# Nanobody side-chain changes against an *Azospira inquinata* copper-binding protein

The surface covered by the nanobody comprised a histidine- and methionine-bearing loop and neighbouring strands, where hydrophobic side chains lay among charged ones. The target was a copper-binding protein from *Azospira inquinata*, possibly a single domain of it. All structures and binding outcomes described here came from computational prediction, not measurement.

Target sequence: MSPIPIAGQGTVPAESEAPAIPALIRKVDIAKARVMLTHAPVPSLHMSAMTMYFPVKDPAQLQGLKPGMKVQVVFSEREGRVEVAGIRAEE

Starting nanobody: QVQLAESGGGLVQAGGSLRLSCAASGRKLKMFYMGWFRQAPGKERDFVAGIGFASGETYYADSVKGRFTITRDNYKNTLYLQMDSLKPEDTAVYYCKGLFYDEEEEDLIIVWGQGTLVTVSS

Numbering is sequential along each chain rather than by an antibody scheme. All changes were in the nanobody, and target residues are identified as such.

Initially, F32 in CDR1 lay against target M50 and M52, while Y33 and framework F47 met target H46. In CDR3, L99 contacted target M47, Y101 target M52, and L108 target F54 and V82. E106 and D107 formed salt bridges with target R34 and R81, respectively. I110 rested on target E77, G80 and V82, with a backbone hydrogen bond to that glycine. Each design was made from, and compared with, the current lead, initially this sequence.

## Y33T, I109E and I110K

The design carrying Y33T, I109E and I110K ranked lower than the start. No reliable pose emerged. T33 lacked the ring that had met target H46, and K110 put a charge where isoleucine had covered target V82. Either may have hurt, whereas I109 had only grazed the target.

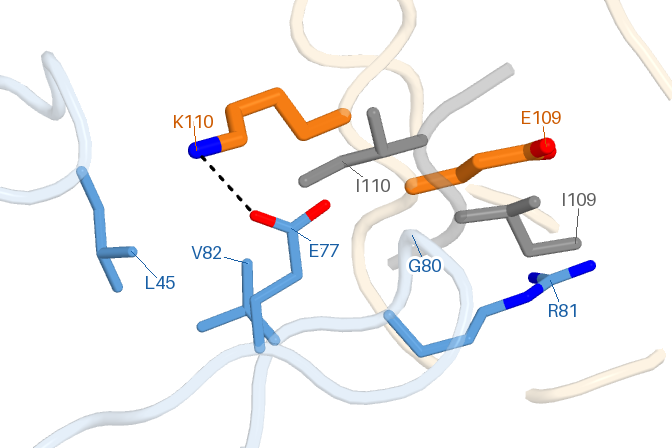
I110K and I109E near target E77, G80, R81 and V82, with old side chains gray, new ones orange and target residues blue. The close-ups each come from a single predicted structure, whose polar contacts are dashed; a bond that most other predictions lack is treated as absent in the text.

## F32L and L108F

F32L with L108F gave a poorer predicted binder. Its placement was uncertain. Both changes preserved hydrophobicity but altered shape, removing a ring beside target M50 and M52 and adding one beside target F54 and V82, where room may have been limited.

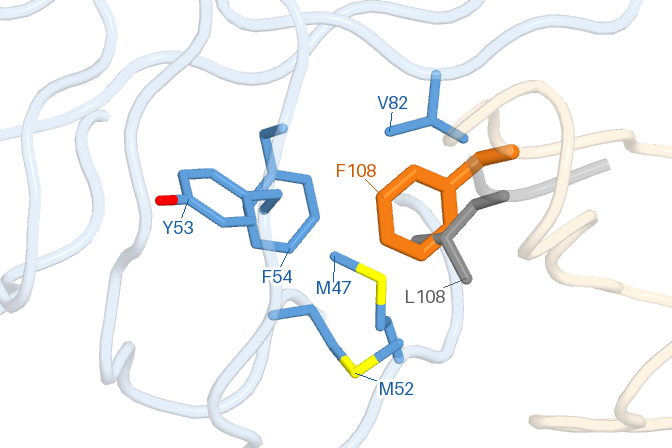
L108F near target M52, F54 and V82.

## Y101F, D107S and L108H

Predicted binding was weaker with Y101F, D107S and L108H. The complex could not be modelled with confidence. S107 could not retain the salt bridge to target R81, H108 brought a polar ring to a hydrophobic site, and F101 lacked a hydroxyl; their effects were inseparable.

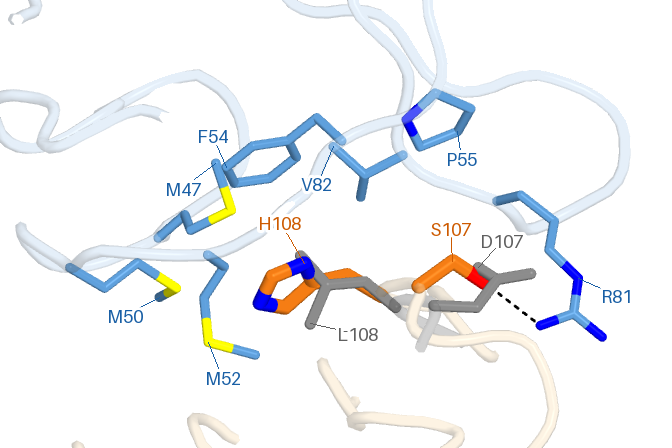
L108H and D107S near target F54, R81 and V82.

## F32L and Y33F

F32L and Y33F together left the ranking essentially unchanged, and the lead stood. In a shifted pose, L32 reached target M50 but no longer M52, while F33 still met target H46. Leucine was thus tolerated here, hinting that L108F had been the costlier part of the earlier pair.

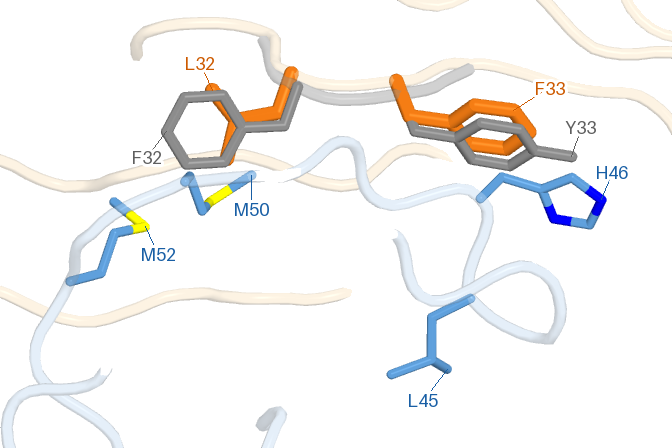
F32L and Y33F near target H46, M50 and M52.

## G52R, E106Q and D107E

With G52R, E106Q and D107E, the design ranked higher and became the current lead. Q106 gave up the salt bridge to target R34, but the longer E107 paired with both target R34 and R81, plausibly a better-placed charge. R52 in CDR2 only brushed the target H46 loop. The pose moved, bringing framework F37 against target H46, L108 against target M50, and W112 into a hydrogen bond with target E77. No single change could be credited.

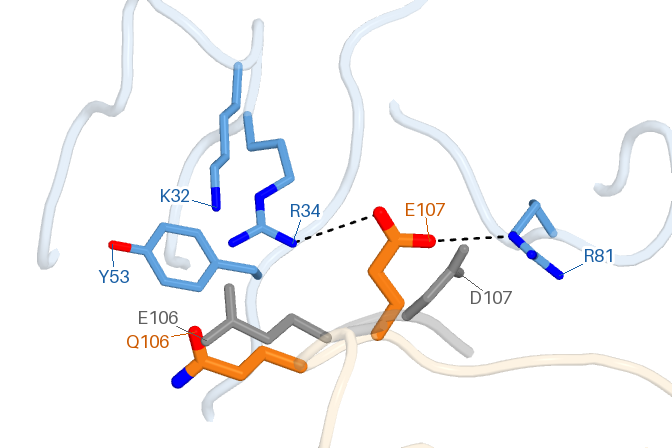
D107E and E106Q near target R34, Y53 and R81.

## R52D, K97H and I110T

R52D, K97H and I110T produced a far poorer predicted binder. No dependable pose was found. In the lead, K97 of CDR3 formed a salt bridge with target E77, which a shorter, mostly neutral histidine would struggle to replace. T110 also reduced nonpolar surface nearby, and D52 reversed a peripheral charge.

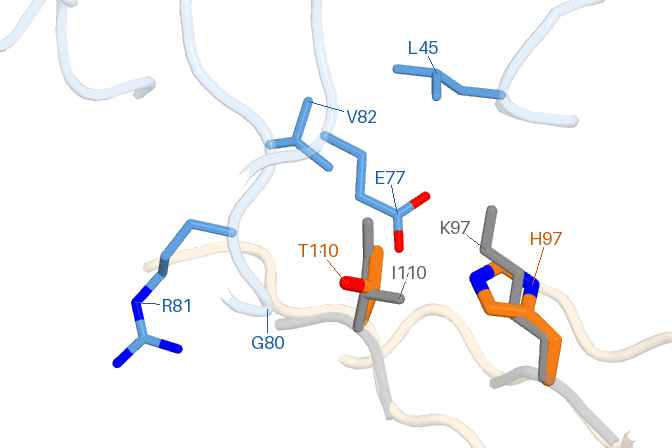
I110T and K97H near target E77, G80 and V82, with the variant laid onto the earlier design's pose.

## K28N, Y33F and A54E

The combination of K28N, Y33F and A54E ranked better, and all were carried forward. E54 in CDR2 hydrogen-bonded to target S48, which alanine had not engaged. F33 stayed against target H46, and Y59 gained a hydrogen bond to that histidine, while L108 left target M50. Position 28 made no persistent contact before or after. The added polar contacts may have helped.

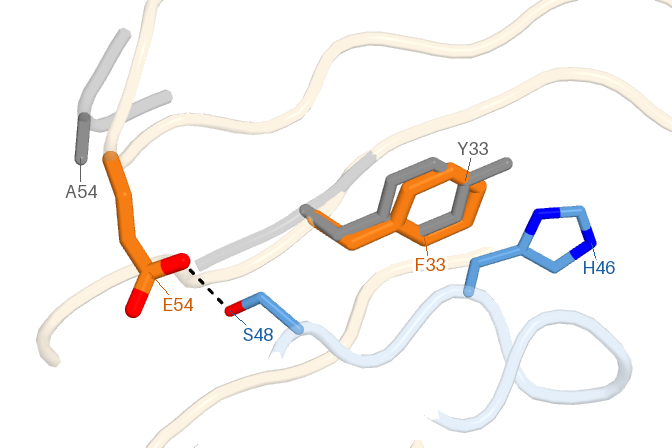
Y33F and A54E near target H46 and S48, with the old binder laid onto the new pose.

## F33L, Y101A and L108K

Predicted binding was much weaker after F33L, Y101A and L108K. The model settled on no trustworthy arrangement. The rings against target H46 and M52 were gone, and a charge replaced the leucine beside target F54 and V82, so several packing sites probably suffered together.

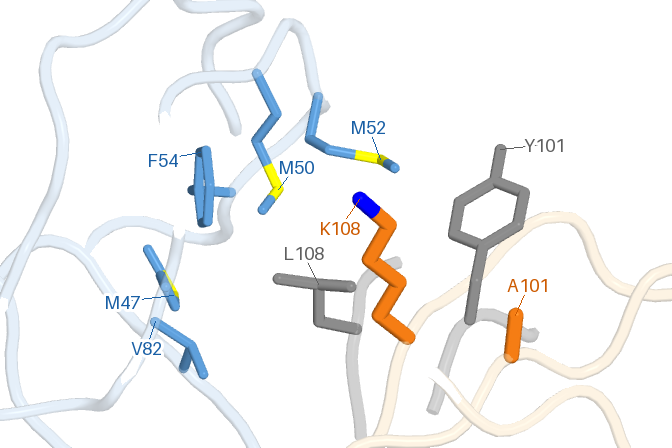
L108K and Y101A near target M52, F54 and V82, with the variant laid onto the earlier design's pose.

## E54V and E107M

The E54V and E107M design ranked level with the lead and was not adopted. V54 lost the hydrogen bond to target S48. M107 exchanged the arginine salt bridges for contact with target Y53 and P55, and the shifted pose returned L108 to target M50. Nonpolar packing may have offset the polar losses.

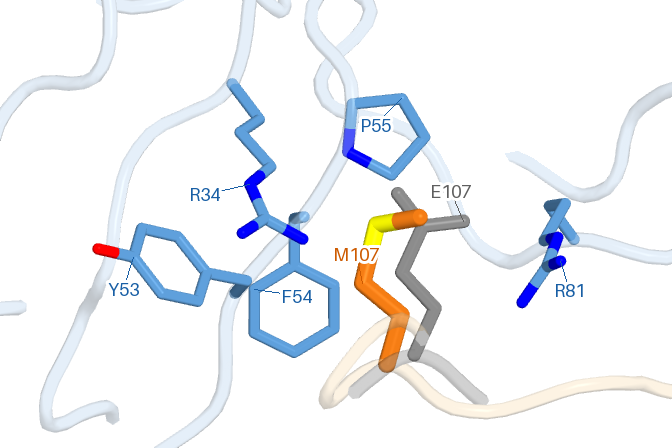
E107M near target R34, Y53, P55 and R81.

## F32Y, E54F and I110R

Introducing F32Y, E54F and I110R lowered the ranking sharply. The binding geometry was left unresolved. Y32 added a hydroxyl near target M50 and M52, F54 of the nanobody could not hydrogen-bond to target S48, and R110 was long and charged for a site bordering target V82 and R81.

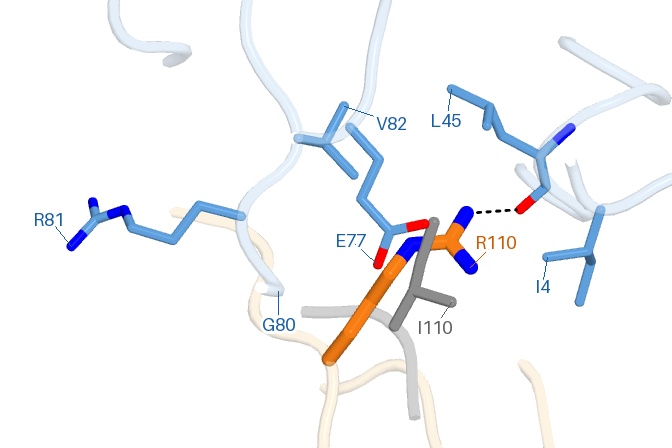
I110R near target E77, G80, R81 and V82.

## Q106L, I109R and I110N

Q106L, I109R and I110N ranked far worse than the lead. New hydrogen bonds did form, from R109 to the target E79 backbone, from N110 to target E77, and between the backbones of L108 and target V82. However, position 110 lost its packing on target G80 and V82, F32 left target M50, and the links from E54 to target S48 and K97 to target E77 broke. L106 remained marginal. The losses apparently outweighed the gains.

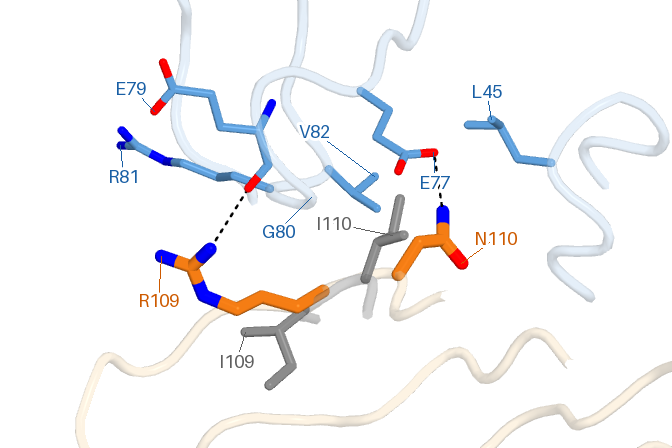
I110N and I109R near target E77, E79, G80 and V82.

## E54H and I109P

A much poorer predicted binder resulted from E54H and I109P. H54 did not retain the bond to target S48, and P109 only skimmed target G80 and R81. Although L108 gained a backbone bond to target V82 and I110 reached target R81, F37 lost target H46 and W112 lost target E77. Since V54 had been tolerated, proline's constraint on the CDR3 backbone was a plausible cause.

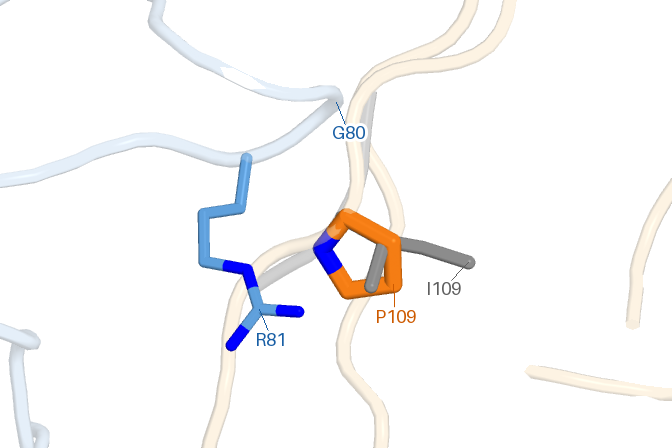
I109P near target G80 and R81.

## F32I, Y59D and I110P

The design with F32I, Y59D and I110P ranked lower. I32 kept target M50 but lost M52, and D59 lost the hydrogen bond to target H46. P110 still packed against the target but, lacking an amide hydrogen, no longer bonded to the G80 backbone there. The shifted pose brought Q106 onto target Y53 and L108 onto target M47, apparently too little compensation.

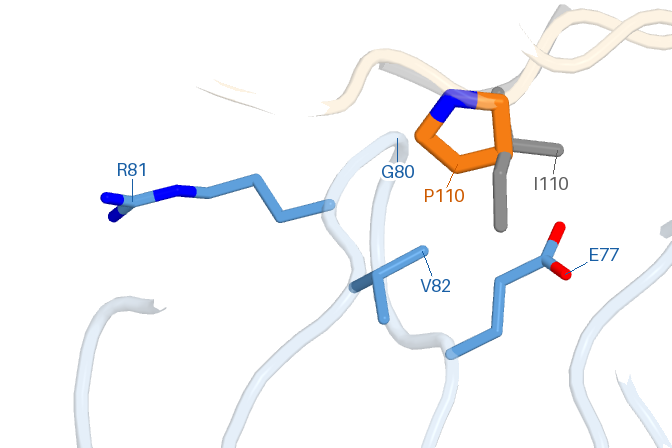
I110P near target E77, G80, R81 and V82.

## Q106G and I110V

Q106G paired with I110V weakened predicted binding. V110 kept its backbone bond to target G80 but packed only against target E77, which lost its links to K97 and W112. L108 gained a backbone bond to target V82. Position 106 remained peripheral, though glycine may have loosened the loop.

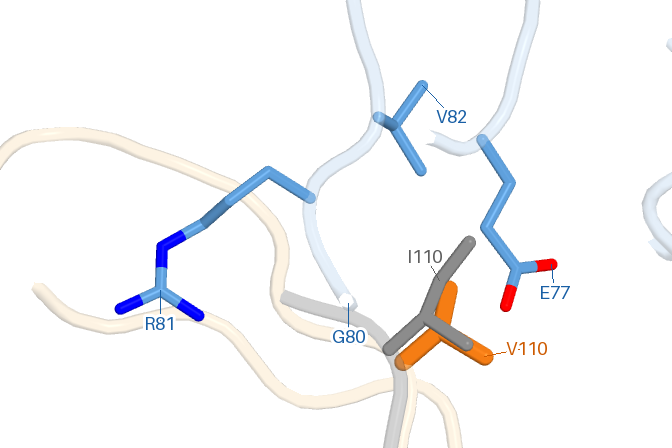
I110V near target E77, G80 and V82.

## F33M, Y59F and K97F

F33M, Y59F and K97F placed the design far below the lead. It yielded no convincing complex. The changes removed a ring and a hydrogen-bonding hydroxyl from around target H46, along with the charge that paired with target E77; any of these could have mattered.

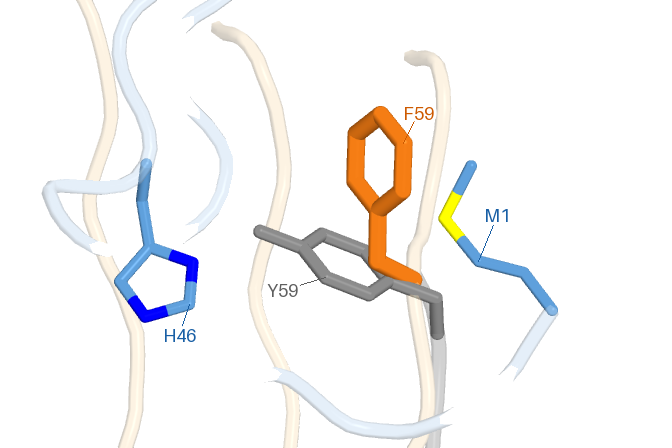
Y59F near target M1 and H46.

## L108A and I110V

With L108A and I110V, predicted binding was much stronger, and this design became the current lead. A108 kept target V82 but released target F54. V110 lay against target E77 and G80 and preserved its backbone bond. As the pose shifted, Q106 formed a backbone hydrogen bond with target Y53 and E107 packed against that tyrosine, while E54 lost target S48.

Smaller side chains may have let CDR3 settle against the target strand. Because I110V had ranked lower alongside Q106G, the gain probably depended on L108A or on the pairing, although alanine was never tried alone.

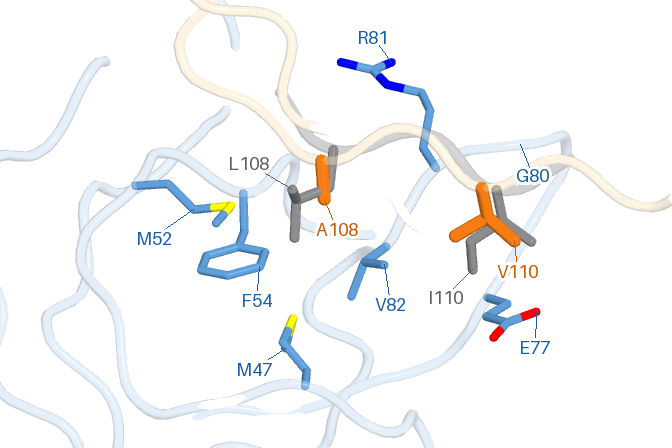
I110V and L108A near target F54, E77, G80 and V82.

## K30S, E103P and I109V

The ranking was about the same with K30S, E103P and I109V, so the lead was retained. Positions 30 and 103 had no lasting target contact in either form, and V109, like isoleucine, merely grazed target G80. This was consistent with their lying outside the core interface.

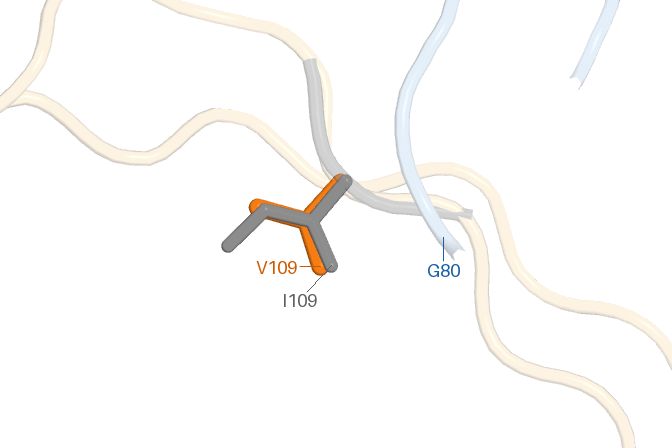
I109V near target G80.

## Y101R and E107H

Y101R and E107H made a far poorer predicted binder. R101 traded packing on target M52 for a hydrogen bond to the target T51 backbone. H107 stayed against target Y53 but lost the salt bridges to target R34 and R81. Methionine had been tolerated at 107 in an earlier lead, so charge loss alone might not explain the drop.

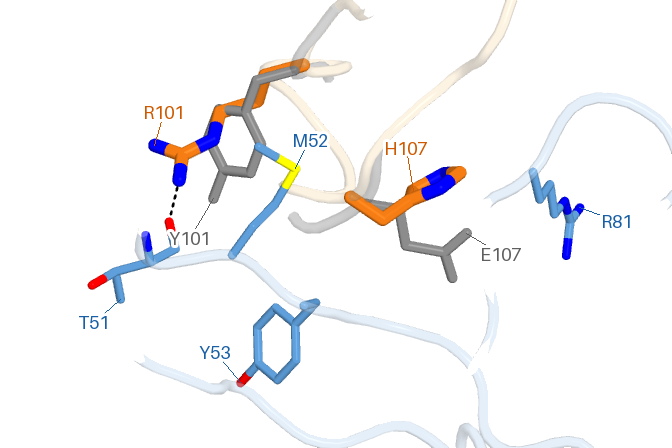
E107H and Y101R near target T51, M52, Y53 and R81, with the old binder laid onto the new pose.

## F33Y and V110G

The F33Y and V110G design ranked much worse. G110 kept the backbone bond to target G80 but lost all packing. Y33 still met target H46, yet in the shifted pose F47 and Y59 lost that histidine while R52 moved onto it. Tyrosine had been accommodated at 33 earlier, making the missing side chain at 110 the likelier cause.

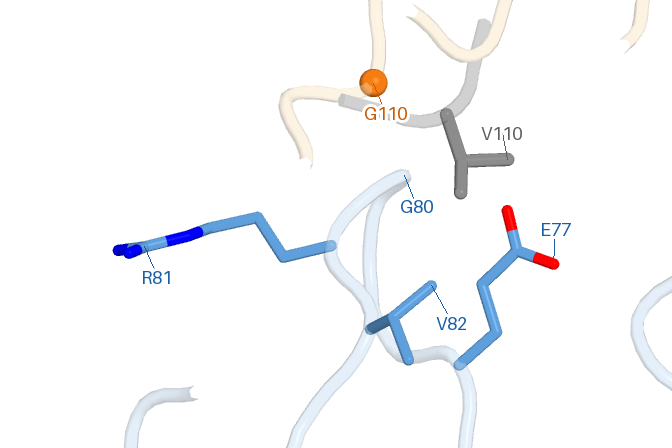
V110G near target E77, G80 and V82.

## Final design

The best design was the lead obtained with L108A and I110V. It ranked far higher than the start, had a confidently predicted interface, and carried K28N, Y33F, G52R, A54E, E106Q, D107E, L108A and I110V.

Final nanobody: QVQLAESGGGLVQAGGSLRLSCAASGRNLKMFFMGWFRQAPGKERDFVAGIRFESGETYYADSVKGRFTITRDNYKNTLYLQMDSLKPEDTAVYYCKGLFYDEEEQEAIVVWGQGTLVTVSS

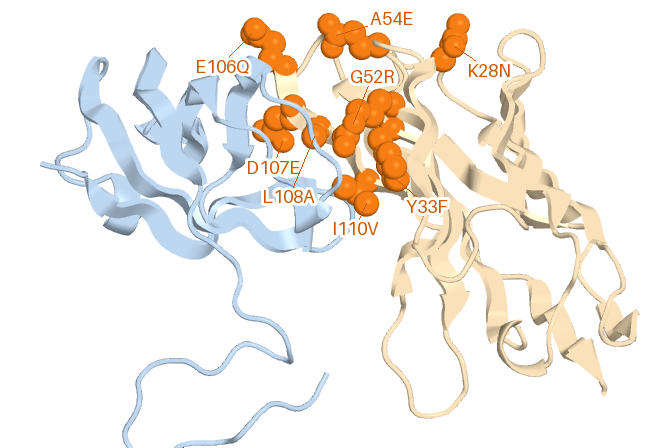
The final complex, with the target pale blue, the nanobody pale orange and side chains differing from the start as orange spheres.

## What the predictions favor on this target

Because changes came in groups, these preferences are inferences. The predictions favored aromatic side chains around target H46, supplied by F33, F37 and F47, with a hydrogen bond from Y59. The target methionines suited hydrophobic partners: F32 at M50 and M52, L99 at M47, and Y101 at M52.

Charge was favored in specific places, with K97 opposite target E77 and E107 between target R34 and R81, although methionine was tolerated at 107. CDR3 also bound through its backbone, at E105 to target R34, Q106 to target Y53 and V110 to target G80. Small alanine at 108, beside target V82, together with valine at 110 gave the largest predicted gain.

The predictions disfavored designs with aromatic or charged residues at 108; polar residues, glycine or proline at 110; proline at 109; non-aromatic residues at 33; or replacements for Y59, K97 or Y101. New hydrogen bonds did not rescue designs that gave up this packing.